Interviewer: Which surface does this minibinder cover? Its target is a bacterial lipid/polyisoprenoid-binding YceI-like domain protein.

Target: MAKYTIFILLLLLSTPHFAFSESKLEIDVSLSPAGSYKATTTEVNGSAYKTADGVAAENIIVNFKNLKTGIGLRDKHTRDRLAVDKYPSAKLVKAIGKNGKGEAQIDVRGKKIKVKGTYKIEGDKLTAEFPIEISTLDIKDVRYMGVGVKDTVTVHITVPLEAKRTAKK

Starting binder: NNFVDYDDLDVDEVLRLLRDRRIRRRFRRFLRENYPQYSLDDDDDDDDDDEAAIRILFRLIYFNPEGDRAFKRFLRLIR

In silico complex, binder last:
């Protein structure tokens, strides 16, 4: 009887019940005069790393082809506004952070913009939050039946945080 | 008749369809028959304010997953 107990414990230890660090991006979209929704994807590649003074990252890539809002018509609308057929991904080119505050250069919709925001470290993950003004991306504000998208959207991105920079550029 | 993939409509195409008063009346009937939880009063059909009538239906489609699915099912029935 004891050998089956040990075997079961070893099987539990050997099974790949991973707590996968799932990277994700969420965009909070505010509507005028009221309302909001989220656009989300888990197709985020790359990581941040610790530095002497804080954190940094290079070349984090977000694929927008499967960006979801919970409603098919809205998914298409969002992809069209991001021009995903021409620009299927966005890139965080370079980011630095210290004391929970940071800045980054990003390439999205063919535009290079600078953003500022905040970050938190939770174990082996880094979550950053930063606003983007969609007018800087040449996204035309098209109002539908009195509903418009407010110019500022808030991006939340979660990536792995590594103890040191990897040689991937 | 242009052949439109009703599963792949964009917002401008949806609004173009909703500007047709006959489409709105048929869709409202479809909702009364198949989605009574989203049924609208017939008095809304008699309003001369087409924009208000379009806005109600568009918001059902754009903000409610069942509304989006219902409209696509309706369009497949009337093609």
């Amino acid at each position: 009887m004891a050998k089956y107990t040990i075997f079961i414990l070893l099987l539990l230890l050997s099974t790949p019940h991973f707590a996968f660090s799932e990277s994700k991006l969420e965009i909070d979209v505010s509507l005028s005069p009221a309302g909001s929704y989220k656009a989300t994807t888990t197709e985020v590649n790359g990581s941040a790393y610790k530095t002497a003074d804080g954190v940094a990252a290079e070349n984090i890539i977000v694929n927008f082809k499967n960006l979801k809002t919970g409603i098919g018509l809205r998914d298409k609308h969002t992809r069209d506004r991001l021009a995903v057929d021409k620009y299927p991904s966005a890139k965080l080119v370079k980011a630095i952070g210290k004391n929970g505050k940071g800045e980054a250069q990003i390439d999205v919709r063919g535009k290079k913009i600078k953003v500022k925001g905040t970050y938190k470290i939770e174990g082996d993950k880094l979550t950053a939050e930063f606003p983007i003004e969609i007018s800087t991306l040449d996204i035309k504000d098209v109002r539908y039946m009195g509903v418009g998208v407010k110019d500022t959207v808030t991006v939340h991105i979660t990536v792995p945080l590594e103890a040191k920079r990897t040689a991937k550029k | 008749n242009n052949f439109v993939d009703y599963d792949d409509l964009d917002v401008d195409e949806v609004l173009r369809l909703l500007r047709d008063r006959r489409i709105r009346r048929r869709f409202r009937r479809f909702l009364r028959e198949n989605y009574p939880q989203y049924s609208l009063d017939d008095d809304d059909d008699d309003d001369d304010d087409d924009e208000a009538a379009i806005r109600i239906l568009f918001r059902l489609i754009y903000f409610n997953p069942e509304g989006d699915r219902a409209f696509k099912r309706f369009l497949r029935l009337i093609r």

Designer: A largely hydrophobic patch: the target's Ile71 through His77, its loop from Tyr144 to Val147, and Leu31. All structures and outcomes here are computed, and none has been tested experimentally.

Interviewer: Each round swaps binder residues in the best design so far, and the partners we name are the target's. What about tryptophan in place of Val14 and Ile54, valine in place of Arg55 and glutamate in place of Tyr62?

Designer: Val14 touches Leu73, while Ile54 and Arg55 flank Met145. Tyr62 lies against Leu73 and hydrogen-bonds to Arg74 and His77. The variant ranks far worse, with no reliable pose. Crowding or the lost ring could be responsible.

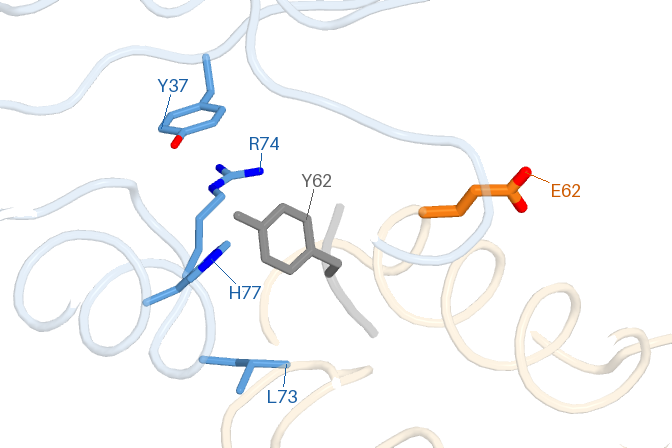
Glutamate in place of Tyr62, overlaid on the earlier pose near Arg74 and His77, with the old side chain gray, the new orange and target residues blue. In every panel, a dashed line is a polar contact in that particular model; the text goes by what most predictions agree on, which may be fewer bonds.

Interviewer: And isoleucine in place of Leu9, with lysine in place of Tyr62?

Designer: Leu9 only grazes Leu73 and Lys76; Tyr62 sits centrally. The predicted loss is large, and placement becomes uncertain. Lysine probably cannot reproduce the ring's packing.

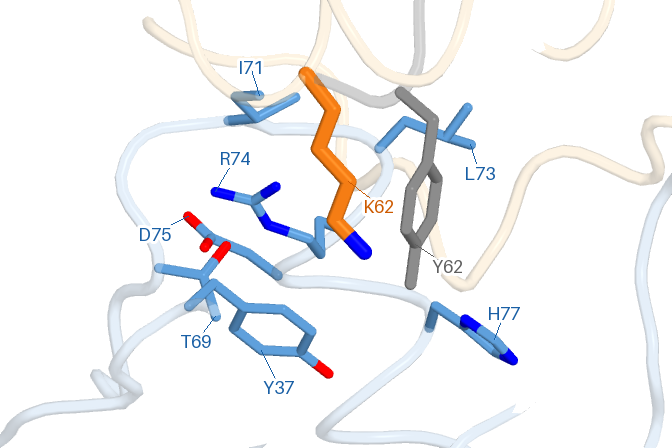
Lysine in place of Tyr62, overlaid on the earlier pose near Leu73, Arg74 and His77.

Interviewer: Tryptophan in place of Arg55 and phenylalanine in place of Ile61?

Designer: Arg55 rests on Met145, and Ile61 brushes Ile71 and Leu73. The modelled interaction gets much weaker, leaving no trustworthy arrangement. Either ring may be too bulky.

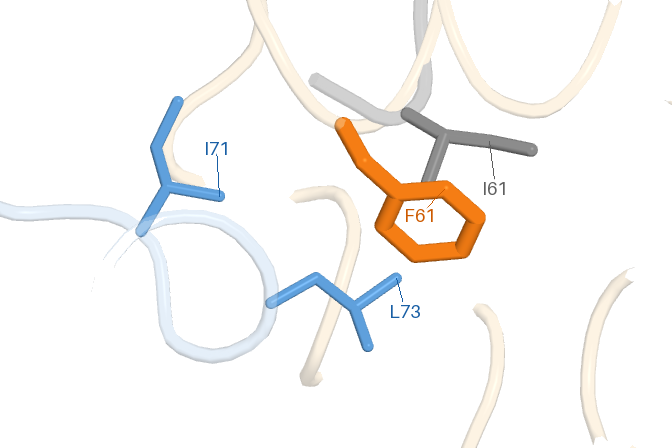
Phenylalanine in place of Ile61, beside Ile71 and Leu73.

Interviewer: How about leucine in place of Asp7, histidine in place of Asp12, tyrosine in place of Arg55 and glutamate in place of Lys72?

Designer: Asp12 hydrogen-bonds to Tyr144 and Arg55 meets Met145. Asp7 skims Lys76, and the binder's Lys72 skims Gly72 and Leu73. This ranks much worse and finds no convincing pose. Disturbing the Tyr144 loop's partners is one possible cause.

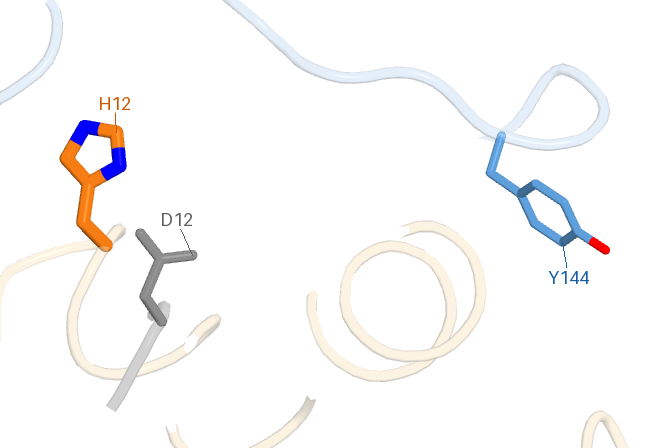
Histidine in place of Asp12, beside Tyr144.

Interviewer: Phenylalanine in place of Val11, arginine in place of Leu15, alanine in place of Ile61 and glutamate in place of Tyr62?

Designer: Val11 touches Leu73, His77 and Tyr144, Leu15 covers Tyr144 and Met145, and the others adjoin Leu73. Predicted binding is far weaker, with no dependable pose. Two new charges on a greasy surface are plausibly costly.

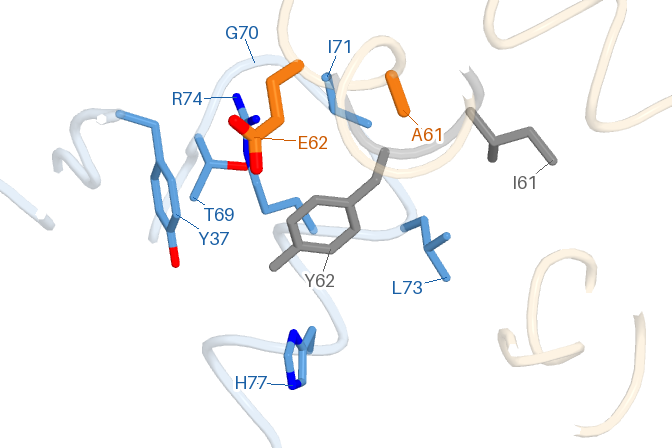
Glutamate in place of Tyr62 and alanine in place of Ile61, overlaid on the earlier pose near Ile71, Leu73 and Arg74.

Interviewer: Lysine in place of Asp8, glutamate in place of Leu9, tyrosine in place of Arg55 and threonine in place of Arg59?

Designer: Asp8 forms a salt bridge with Lys76, which Leu9 brushes. Arg55 contacts Met145, and Arg59 hydrogen-bonds to its backbone. A large predicted loss follows, and the pose is unresolved. Charge repulsion at Lys76 might contribute, as might losing the arginines.

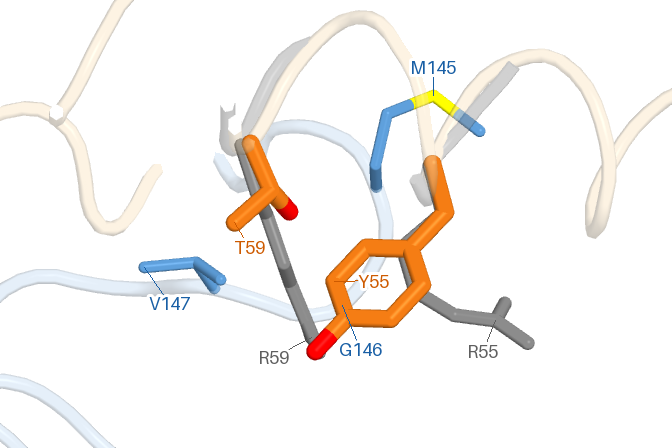
Tyrosine in place of Arg55 and threonine in place of Arg59, overlaid on the earlier pose near Met145 and Val147.

Interviewer: Glutamate in place of Asp48 and leucine in place of Ile61?

Designer: Asp48 has no lasting partner, and Ile61 just reaches Ile71 and Leu73. This ranks better, so both swaps carry forward. Leu61 packs against Leu73, whose backbone gains a hydrogen bond from the binder's Asp68, although Arg59 loses its bond to Met145. Glu48 stays clear, so leucine's shape is the likelier explanation.

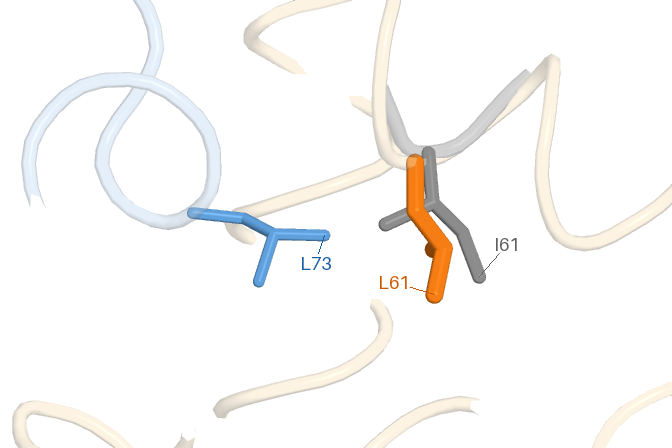
Leucine in place of Ile61, beside Leu73.

Interviewer: Phenylalanine in place of Glu51 and Arg59, tryptophan in place of Ile54 and glutamine in place of Tyr62?

Designer: Glu51 now grazes Met145, and Arg59 grazes Val147. Ile54 leans on Met145, and Tyr62 spans Leu73, Arg74 and His77. The modelled interaction weakens sharply, without a credible pose. Added bulk or the missing central ring could explain it.

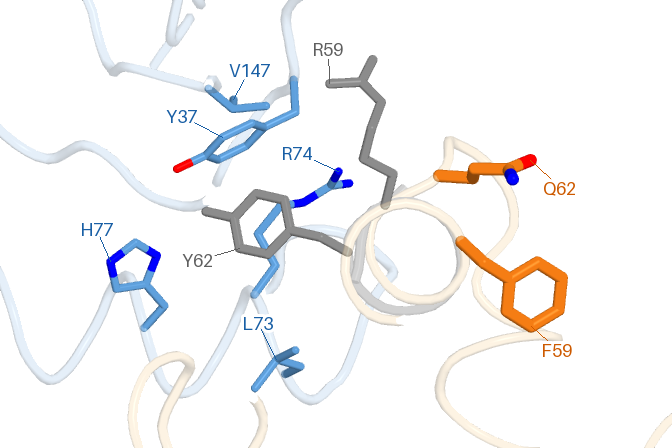
Glutamine in place of Tyr62 and phenylalanine in place of Arg59, overlaid on the earlier pose near Arg74, His77 and Val147.

Interviewer: Tyrosine in place of Phe58 and glutamine in place of Phe63?

Designer: Phe58 covers Leu73, Tyr144 and Met145; Phe63 touches Leu31 and Val147. The ranking is essentially unchanged, and neither swap is kept. Tyr58 shifts to Tyr144 and Val147, and Gln63 retains Leu31. Asp8 gains packing on Lys76, while Asp68 loses its bond to Leu73. These changes may cancel out.

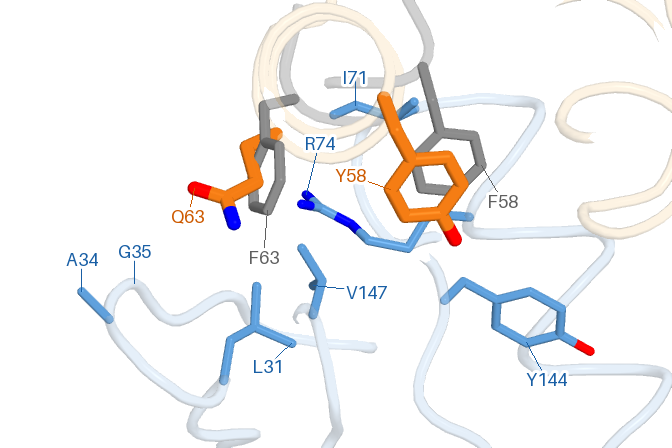
Tyrosine in place of Phe58 and glutamine in place of Phe63, near Leu31, Tyr144 and Val147.

Interviewer: Threonine in place of Leu9 and phenylalanine in place of Asp68?

Designer: Leu9 skims Lys76. Asp68 touches Ile71 and hydrogen-bonds to the backbone of Gly72 and Leu73. The pair is predicted to bind much more weakly. Thr9 remains marginal, and Phe68 contacts all three residues without those bonds. The contacts alone don't establish why the drop is so large.

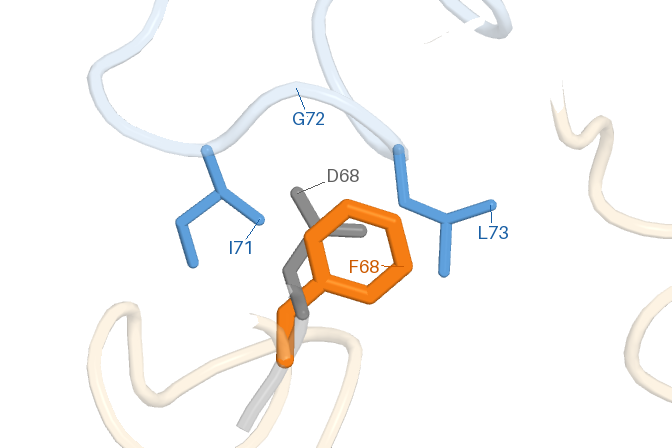
Phenylalanine in place of Asp68, beside Ile71, Gly72 and Leu73.

Interviewer: Aspartate in place of Tyr62 and isoleucine in place of Asn64?

Designer: Tyr62 lies across Leu73, Arg74 and His77, while Asn64 hardly reaches Ile71. It ranks far worse, with no settled pose. A short, charged side chain probably leaves the ring's space unfilled.

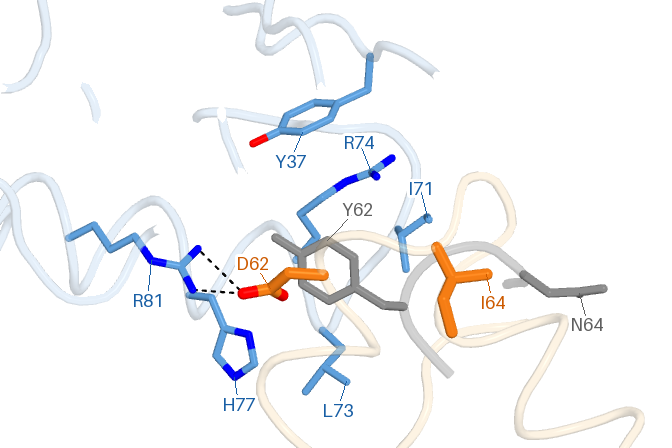
Aspartate in place of Tyr62 and isoleucine in place of Asn64, near Ile71, Arg74 and His77.

Interviewer: Valine in place of Leu15, tyrosine in place of Phe58 and Phe63, and arginine in place of Pro65?

Designer: Leu15 and Phe58 share Tyr144 and Met145, Phe63 meets Leu31 and Val147, and Pro65 rests on Ile71. The predicted loss is steep and the placement unreliable. Tyr58 was tolerated earlier, so suspicion falls on the others.

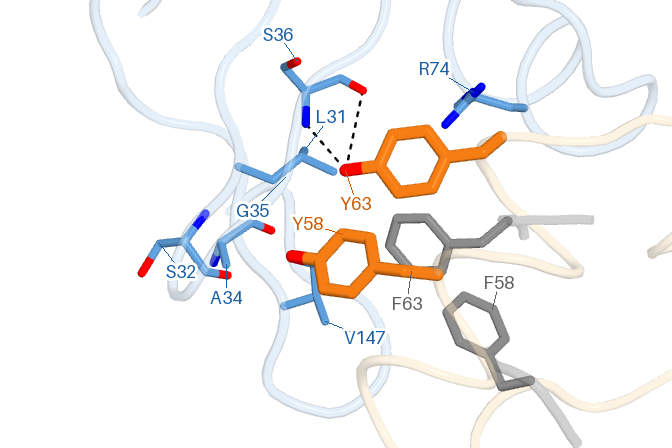
Tyrosine in place of Phe63 and Phe58, near Leu31, Arg74 and Val147.

Interviewer: Alanine in place of Asp8, tyrosine in place of Glu51, leucine in place of Phe58 and asparagine in place of Asp68?

Designer: Asp8 and Glu51 lightly touch Lys76 and Met145, respectively. Phe58 bridges Leu73 and the Tyr144 loop, and Asp68 bonds to Gly72 and Leu73. The modelled interaction is far weaker and no clear pose emerges. Leucine may be too small for that bridge.

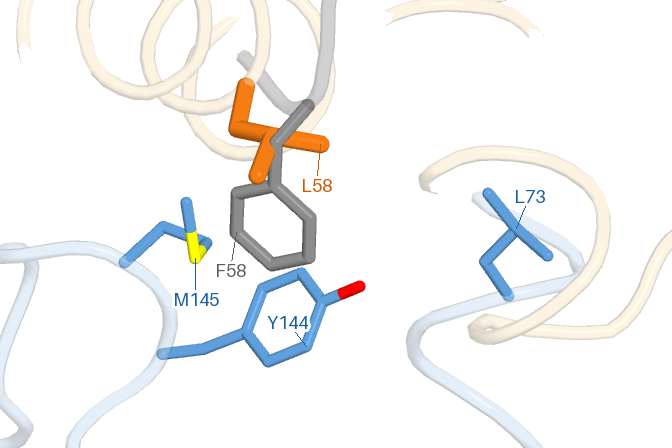
Leucine in place of Phe58, near Leu73, Tyr144 and Met145.

Interviewer: Valine in place of Leu15, phenylalanine in place of Tyr62, glutamine in place of Phe63 and tryptophan in place of Asp68?

Designer: Leu15 covers Tyr144 and Met145, Tyr62 bonds to Arg74 and His77, Phe63 meets Leu31 and Val147, and Asp68 bonds to Gly72 and Leu73. This brings a predicted gain, and all four carry forward.

Val15 keeps both partners, and Gln63 keeps Leu31. Phe62 loses the His77 hydrogen bond but retains the backbone bond to Arg74 and packs against Arg74, His77 and Val147. Trp68 covers Ile71 and Leu73, so Asp68's bonds appear dispensable. The binder's Val11 and Asp12 gain backbone hydrogen bonds with Tyr144. Better seating may explain it, but no swap is isolated.

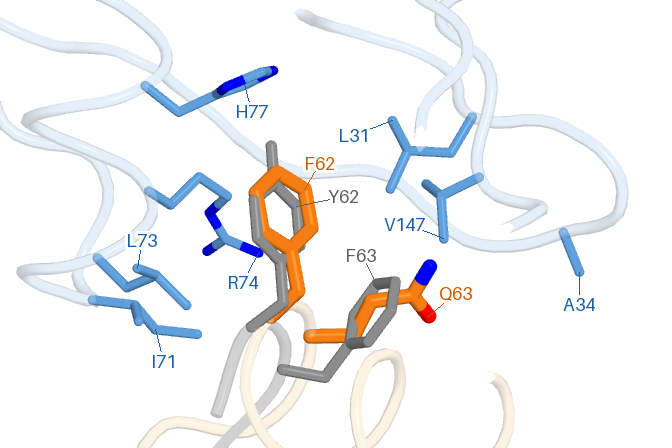
Phenylalanine in place of Tyr62 and glutamine in place of Phe63, near Leu31, Arg74, His77 and Val147.

Interviewer: Proline in place of Val11 and tyrosine in place of Phe58?

Designer: Val11 touches Leu73, His77 and Tyr144; Phe58 lies on Tyr144, Met145 and Val147. The result ranks worse. Pro11 preserves its contacts, Tyr58 trades Val147 for Leu73, and Phe62 reaches Leu31, but Asp12 stops packing against Tyr144. Proline's rigidity might unsettle that helix, though the cause is uncertain.

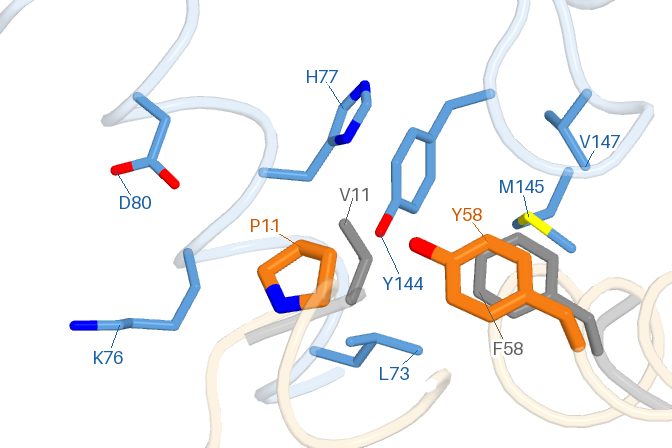
Proline in place of Val11 and tyrosine in place of Phe58, near Leu73, His77 and Tyr144.

Interviewer: Which design comes out best overall?

Designer: The one with Val15, Glu48, Leu61, Phe62, Gln63 and Trp68. It ranks far above the start, with a confidently predicted interface.

Its sequence: NNFVDYDDLDVDEVVRLLRDRRIRRRFRRFLRENYPQYSLDDDDDDDEDDEAAIRILFRLLFQNPEGWRAFKRFLRLIR

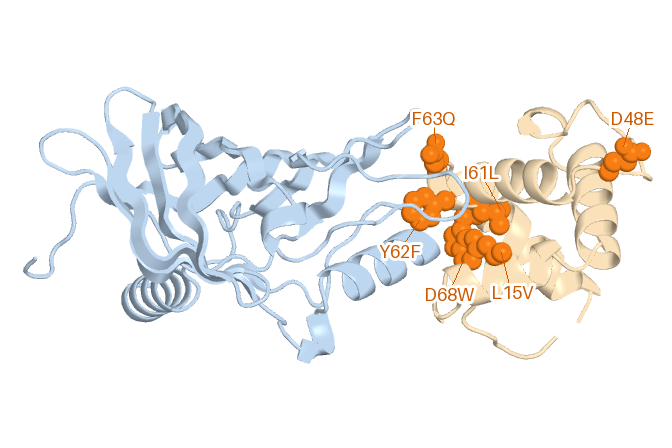
The final complex, target pale blue and binder pale orange, with changed side chains as orange spheres.

Interviewer: What does this target want from a binder?

Designer: The predictions favor aromatic rings at binder position 58, over the Tyr144 loop, and 62, against Arg74 and His77. They favor aliphatic side chains at 11, 14, 15, 54 and 61 around Leu73, Tyr144 and Met145, with Asp12 bonding to Tyr144. Pro65 and Trp68 cover Ile71, and position 63 tolerates glutamine.

Avoid charged or nonaromatic polar residues at 62, and be wary of rings at 54 and 55 or proline at 11. Those swaps always came with others, so each warning is an inference.